The target was the DNA-binding transcriptional activator SdiA from Enterobacteriaceae.

Target sequence: MQDTDFFSWRRTMLLRFQRMEAAEEVYHEIELQAQQLEYDYYSLCVRHPVPFTRPKVAFYTNYPEAWVSYYQAKNFLAIDPVLNPENFSQGHLMWNDDLFSEAQPLWEAARAHGLRRGVTQYLMLPNRGAGLFVLFPLQHARNTHS

Starting binder sequence: MSEERIREVGEALALMFFGEDIDDVDVEVEDDDGDDPVVVVRSKKTGRVVRERVKNLYVFDEN

Predicted structure:
């Protein structure tokens, strides 16, 4: 297994995503890459605020159902810094105490559900130009914390 | 599988793959394995089809 630098993988995949013509190509590619890189969990979150429809956030994920249910029950969507549009220009975010400083209940709950390390990568999908982000646990922590 | 969950998955697929709301798609269920059904969403506008397993998708409302 390659000791792949996440940032090198990210650069290659971002170039590949830019060439894809359909959103489903990106979604299926992310799942394949997560499997190849042996990440425990991934989540692709899409926010598509079409002006004539209800604003909604969709998640394509292999997170445990218990975590997703808890996240929903606590309304963490409202405080999740990963979904804050002000952060989209950073390209990616490492999950750490500073990122979640204004969302401590979310951070504590995520760690309690085994989501102790992670990274968010922002993507542009070909479909409607919507901003996207992808969450991956760092692979090197998998064997110790999974 | 509950009907609410199936509708949630259909809504997520319409949004993520087509950028469309639930009213613009047809949603069907295929149960290949019995425990993890597949939802099939078809766009009324384009005729495109997407299929995904129910357990992979969620939709949350933004406040």
């Amino acid at each position: 297994m390659q000791d792949t630098d996440f940032f090198s993988w990210r650069r290659t995949m971002l170039l590949r995503f830019q060439r894809m013509e359909a959103a489903e190509e990106v979604y299926h590619e992310i799942e394949l890459q997560a499997q190849q890189l042996e990440y425990d969990y991934y989540s692709l979150c899409v926010r598509h605020p079409v002006p004539f429809t209800r604003p909604k956030v969709a998640f394509y994920t292999n997170y445990p159902e218990a975590w997703v249910s808890y996240y929903q029950a606590k309304n963490f969507l409202a405080i999740d810094p990963v979904l804050n549009p002000e952060n989209f220009s950073q390209g990616h975010l490492m999950w750490n105490d500073d990122l979640f400083s204004e969302a401590q209940p979310l951070w504590e709950a995520a760690r309690a559900h085994g989501l102790r390390r992670g990274v968010t990568q922002y993507l542009m999908l070909p479909n409607r130009g919507a901003g996207l982000f992808v969450l991956f646990p760092l692979q090197h922590a998998r064997n110790t914390h999974s | 599988m509950s009907e609410e969950r199936i509708r949630e998955v259909g809504e997520a697929l319409a949004l993520m793959f087509f950028g469309e709301d639930i009213d613009d798609v047809d949603v069907e269920v295929e149960d290949d394995d019995g425990d993890d059904p597949v939802v099939v969403v078809r766009s009324k506008k384009t005729g495109r089809v997407v299929r995904e397993r129910v357990k992979n998708l969620y939709v949350f409302d933004e406040n």

All structures and binding effects described here were computed; none were measured.

The first trial made the binder edit Y58K, which, according to the model, likely diminished binding greatly. In strand 4, binder Y58 had formed a backbone hydrogen bond with target F59 and rested against target T61 and V68. With lysine, the binder could not be placed reliably. Because lysine offers the same backbone groups, the aromatic ring probably helped to seat this strand. The starting design remained the running best.

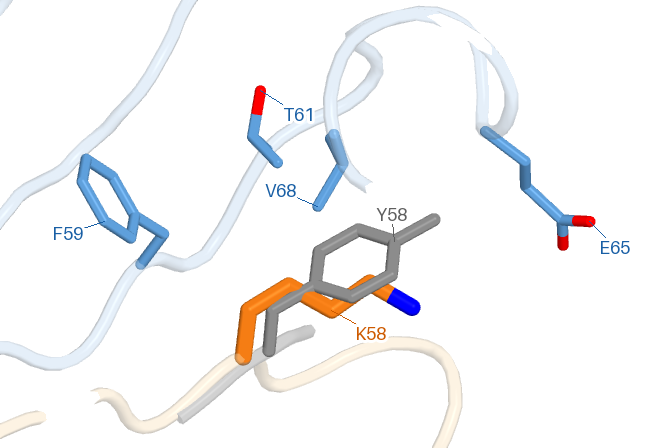
Y58K is shown with the old side chain in gray, the new one in orange, and target F59, T61, E65 and V68 in blue. Only one of the repeated predictions is pictured each time, with dashes for its possible hydrogen bonds; the description keeps to bonds found in a majority of the models.

The predicted consequence of V9A for complex formation was a large gain. Neither valine nor alanine at this helix 1 position touched the target consistently, so contacts did not explain the result. The smaller side chain may have let the helix settle differently within the binder. V9A was carried forward.

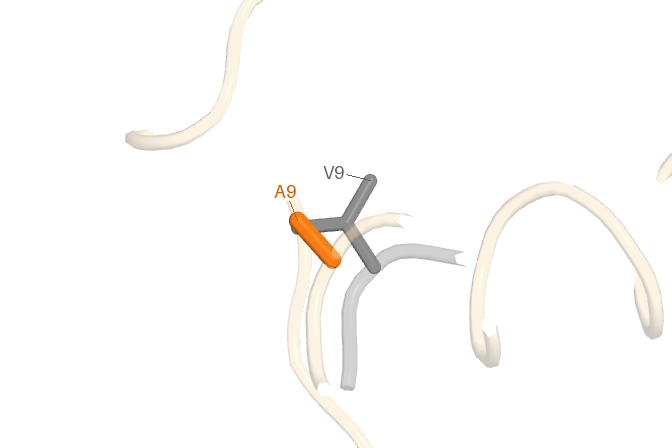
V9A is shown with no target residue near enough to draw.

The E11K variant was predicted to engage the target less strongly than the running best did. Binder E11, in helix 1, had lain against target K56 and formed a salt bridge with it, whereas lysine made no lasting target contact. Loss of this charge pair was the likely cost, and E11 was retained.

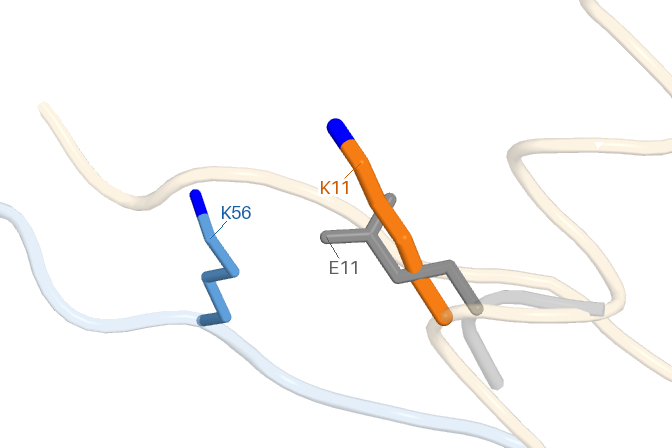
E11K is shown beside target K56.

With E8R+R53P, the modelled association seemed to improve. Neither original residue had contacted the target steadily. The new R8, in helix 1, sat near the similarly charged target K56, while P53, in strand 3, only grazed target Y60. These contacts offered no clear reason for the gain, and neither edit was tested alone. Both entered the running best.

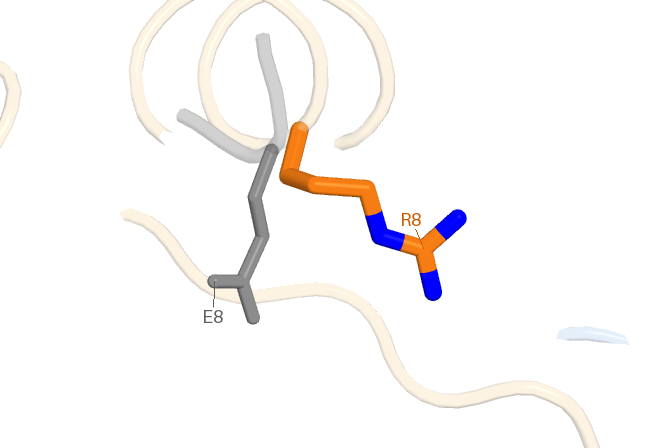
E8R is shown with no target residue within drawing range.

For the N56R variant, the computed affinity improved. This binder loop position already lay against target Y60 and shared a backbone hydrogen bond with target T61. Arginine preserved both and added a salt bridge to target E31 and a hydrogen bond to target Y42. Its long, positive side chain apparently reached partners that asparagine could not. The edit was kept.

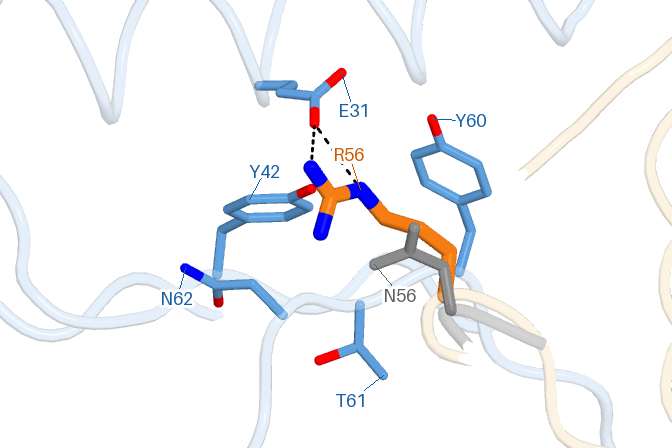
N56R is shown with target E31, Y42, Y60 and T61.

The model indicated that E52L likely diminished binding. In strand 3, binder E52 had hydrogen-bonded to target H28 and Y60; leucine still touched Y60 but could form neither bond. Elsewhere, binder F17 lost contact with target Y60 and binder F18 lost its backbone hydrogen bond to target R128, although binder R56 gained contact with target N62. The site appeared to need polar partners as well as packing, and E52 stayed.

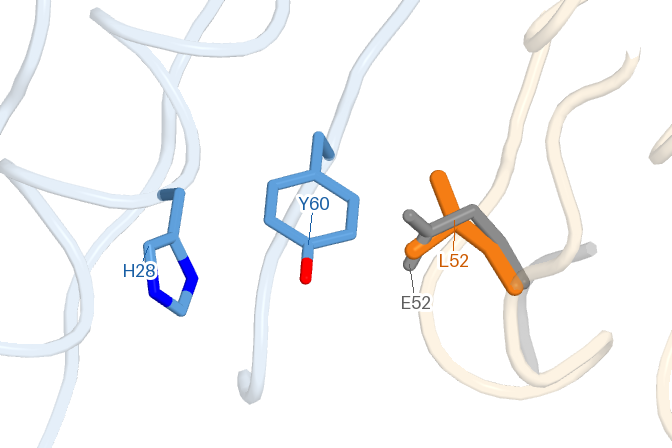
E52L is shown with target H28 and Y60.

For D61R, the expected effect on complex formation was a loss. Binder D61, in strand 4, had formed a salt bridge with target K56. Arginine lay against that lysine instead, probably replacing attraction with repulsion. Binder R8 was no longer near target K56, but any relief this gave was evidently insufficient. The edit was discarded.

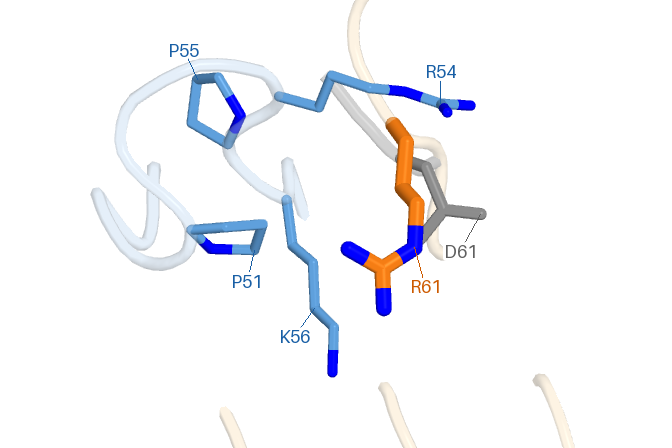
D61R is shown with target P51, R54, P55 and K56.

The F17L+F18Y variant engaged the target less strongly in the model than the running best did. In helix 1, binder F17 had contacted target E24, Y27 and Y60, and both phenylalanines had made backbone hydrogen bonds to target R128. L17 touched target A23, E24 and Y27 but not Y60, Y18 only brushed R128, and both bonds disappeared. Among other shifts, target Y27 lost its hydrogen bond to the backbone of binder M16 and gained one to binder E52. The helix may have been seated less well, though neither edit could be singled out. Both were dropped.

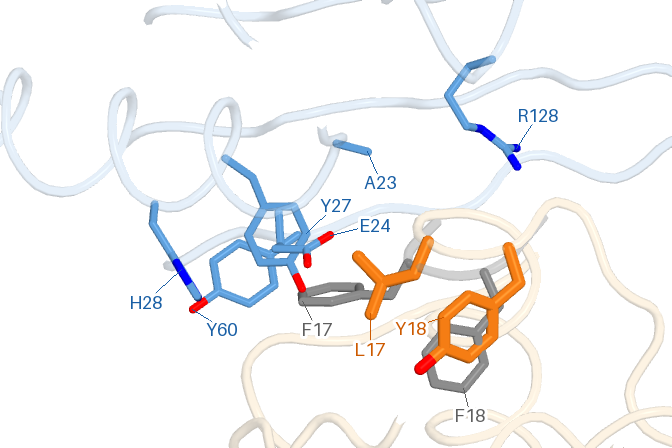
F17L+F18Y is shown with target A23, E24, Y27, Y60 and R128.

With R56E, the predicted association seemed to deteriorate. Glutamate in this binder loop kept the hydrogen bond to target Y42 and the backbone bond to target T61, and even added a hydrogen bond to target Y60. However, it put a negative charge beside target E31, where arginine had formed a salt bridge. Charge apparently outweighed the extra bond, and R56 was retained.

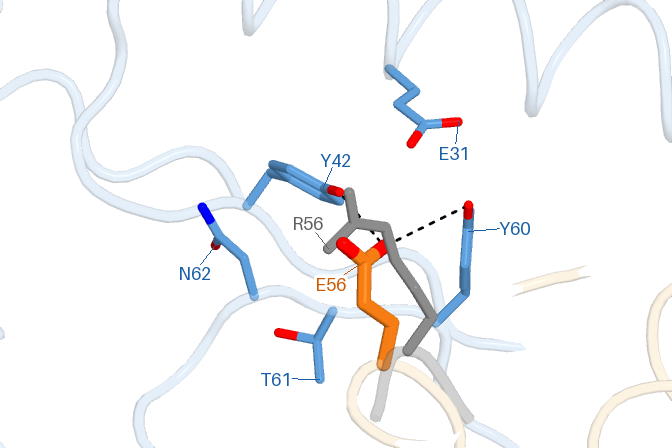
R56E is shown among target E31, Y42, Y60 and T61.

For the L15I variant, the computed affinity held roughly steady. Both isomers at this helix 1 position nestled against target H48, K56 and A58, consistent with their similar size and hydrophobicity. An added backbone hydrogen bond to target R128 brought no evident benefit, and the running best kept L15.

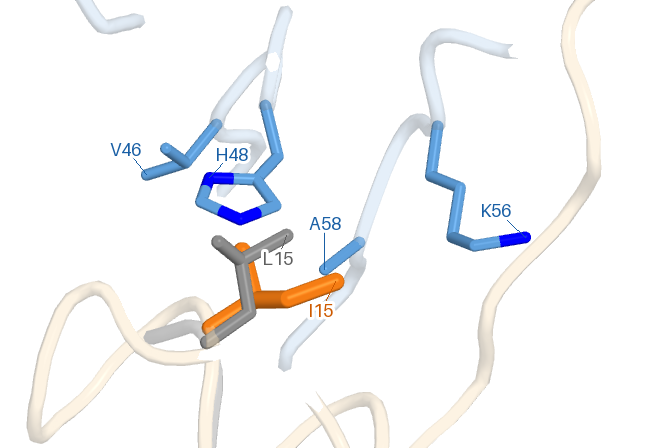
L15I is shown with target V46, H48, K56 and A58.

E11K was tried again on the updated running best and, by the model's account, likely diminished binding. This time binder K11 stayed against target K56, putting like charges together in place of a salt bridge, while binder R8 no longer lay near K56. The agreement between the two backgrounds supported a preference for an acid here. E11 stayed.

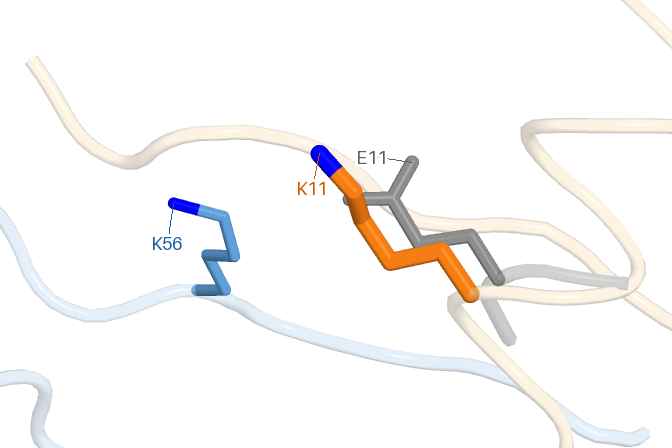
E11K is shown next to target K56.

The predicted consequence of E52L+R56S for complex formation was a large loss. No dependable bound arrangement emerged. The edits removed the side chains linking binder strand 3 to target H28 and Y60, and the following loop to target E31 and Y42. Since E52L alone had been less damaging, the two polar anchors may have backed each other up, although R56S was not tested separately. Neither edit was kept.

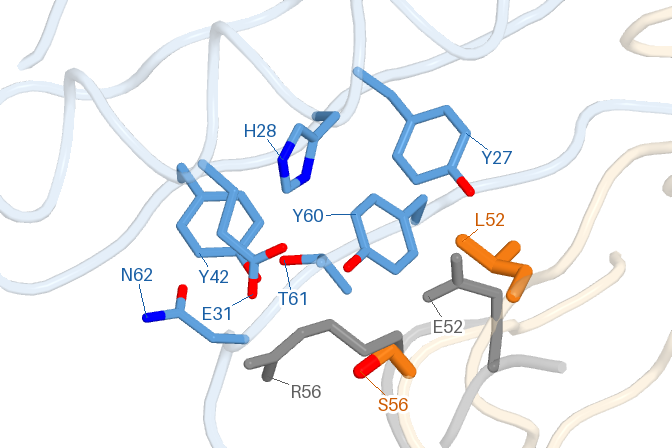
E52L+R56S is shown with target H28, E31, Y42 and Y60.

The E11K+E62F variant was expected to engage the target less strongly than the running best did. Binder K11 again faced target K56 with a like charge. In the binder's terminal loop, F62 kept the backbone hydrogen bond to target P55 and extended its packing to target R47, L77 and L83, but gave up the salt bridge to R47. Binder F60 also lost contact with target Y71. Because E11K was unfavorable alone, the effect of E62F remained unresolved. The pair was discarded.

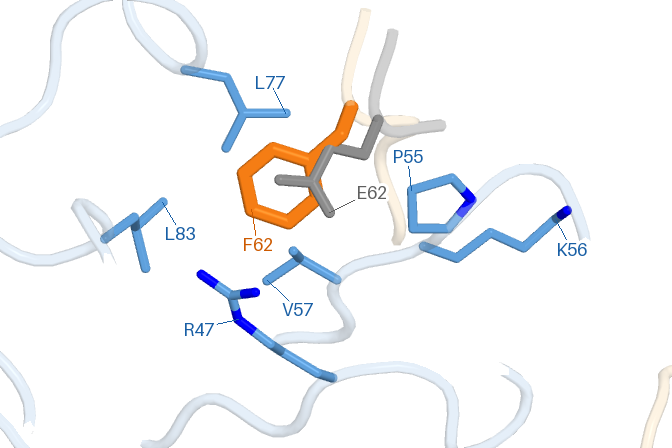
E62F is shown with target R47, P55, V57, L77 and L83.

With L15F+F18I, the modelled association seemed to hold. In helix 1, F15 gave up leucine's contacts with target H48, K56 and A58 and gained a backbone hydrogen bond to target R128, while binder M16 lost contact with target V46. I18 preserved its position's backbone bond to R128, which requires no particular side chain. The contacts did not establish why the lost packing was tolerated. The running best was unchanged.

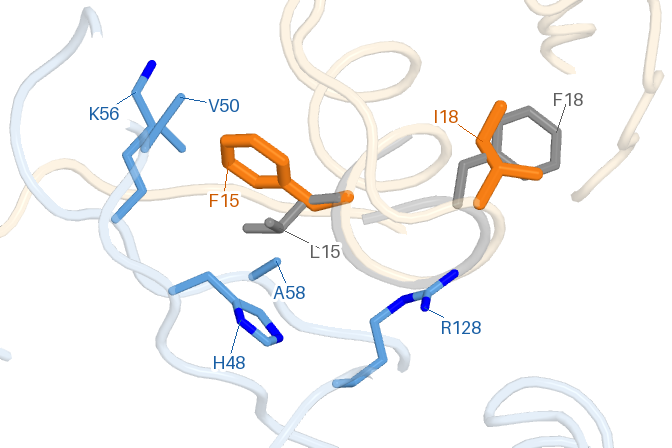
L15F+F18I is shown with target H48, K56, A58 and R128.

For the D61G variant, the predicted affinity declined. Glycine lost the salt bridge to target K56 and only skimmed target P55 and L77. It may also have loosened strand 4, but the missing negative charge was the simplest explanation covering both glycine and arginine here. D61 was retained.

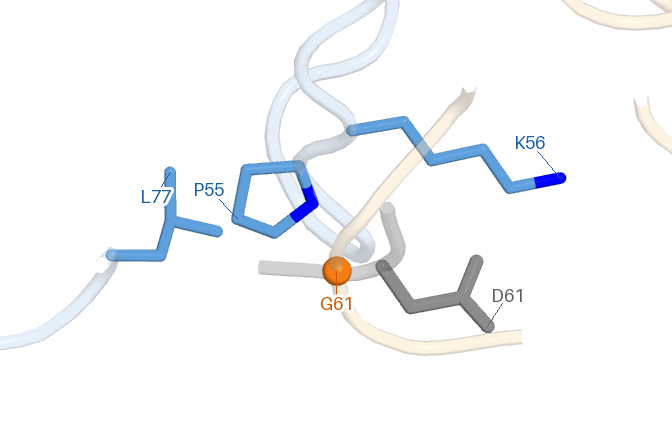
D61G is shown with target P55, K56 and L77.

According to the model, R56Y likely diminished binding. Tyrosine in the binder loop lay against target Y60, T61 and N62 and kept the backbone bond to T61, but lost the links to target E31 and Y42. Binder F17 also lost contact with target Y60. Broader packing apparently could not replace arginine's polar interactions, and the edit was dropped.

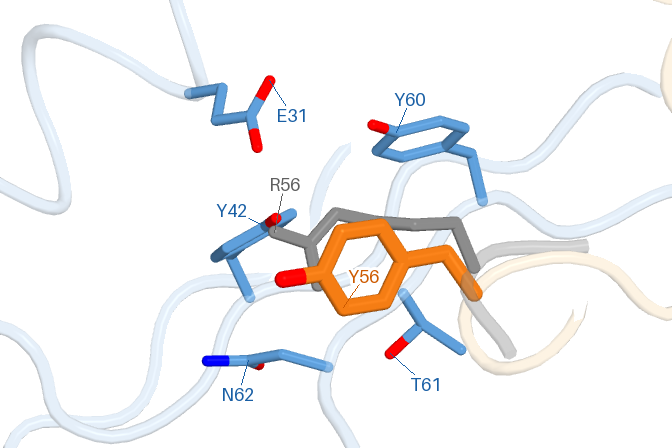
R56Y is shown with target E31, Y42, Y60, T61 and N62.

The best design overall carried E8R+V9A+R53P+N56R. It was predicted to bind far better than the starting design, with a confidently modelled interface.

Final binder sequence: MSEERIRRAGEALALMFFGEDIDDVDVEVEDDDGDDPVVVVRSKKTGRVVREPVKRLYVFDEN

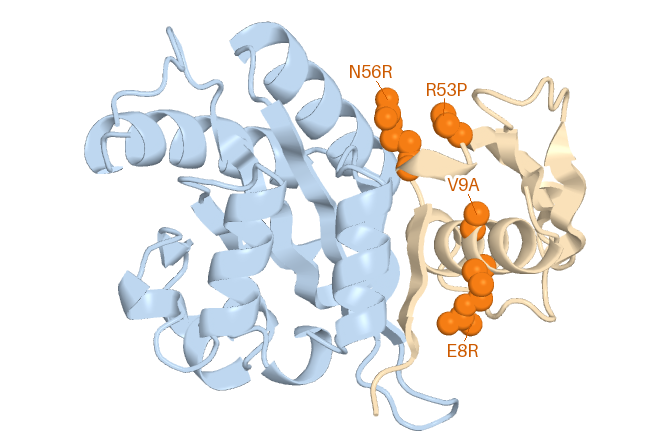
The final complex is shown with the target in pale blue, the binder in pale orange, and side chains that differ from the start as orange spheres.

Taken together, the predictions favored a binder whose residues 56, 58, 60 and 62 paired through their backbones with target T61, F59, V57 and P55, with an aromatic ring at binder 58 against target V68. Binder M16, F17 and F60 supplied further hydrophobic packing, and binder R48 and E62 formed salt bridges with target E24 and R47, although no trial isolated these five. The favored polar side chains were acids at binder 11 and 61 for target K56, glutamate at 52 for target H28 and Y60, and arginine at 56 for target E31 and Y42. Alanine at binder 9 and the R8/P53 pair were also favored, for reasons the contacts left open, while binder 15 and 18 tolerated some hydrophobic exchanges. The predictions argued against lysine at binder 58, reversing the charge at 11, 56 or 61, removing the acid at 61, combining F17L with F18Y, and trading the polar interactions at 52 or 56 for packing alone.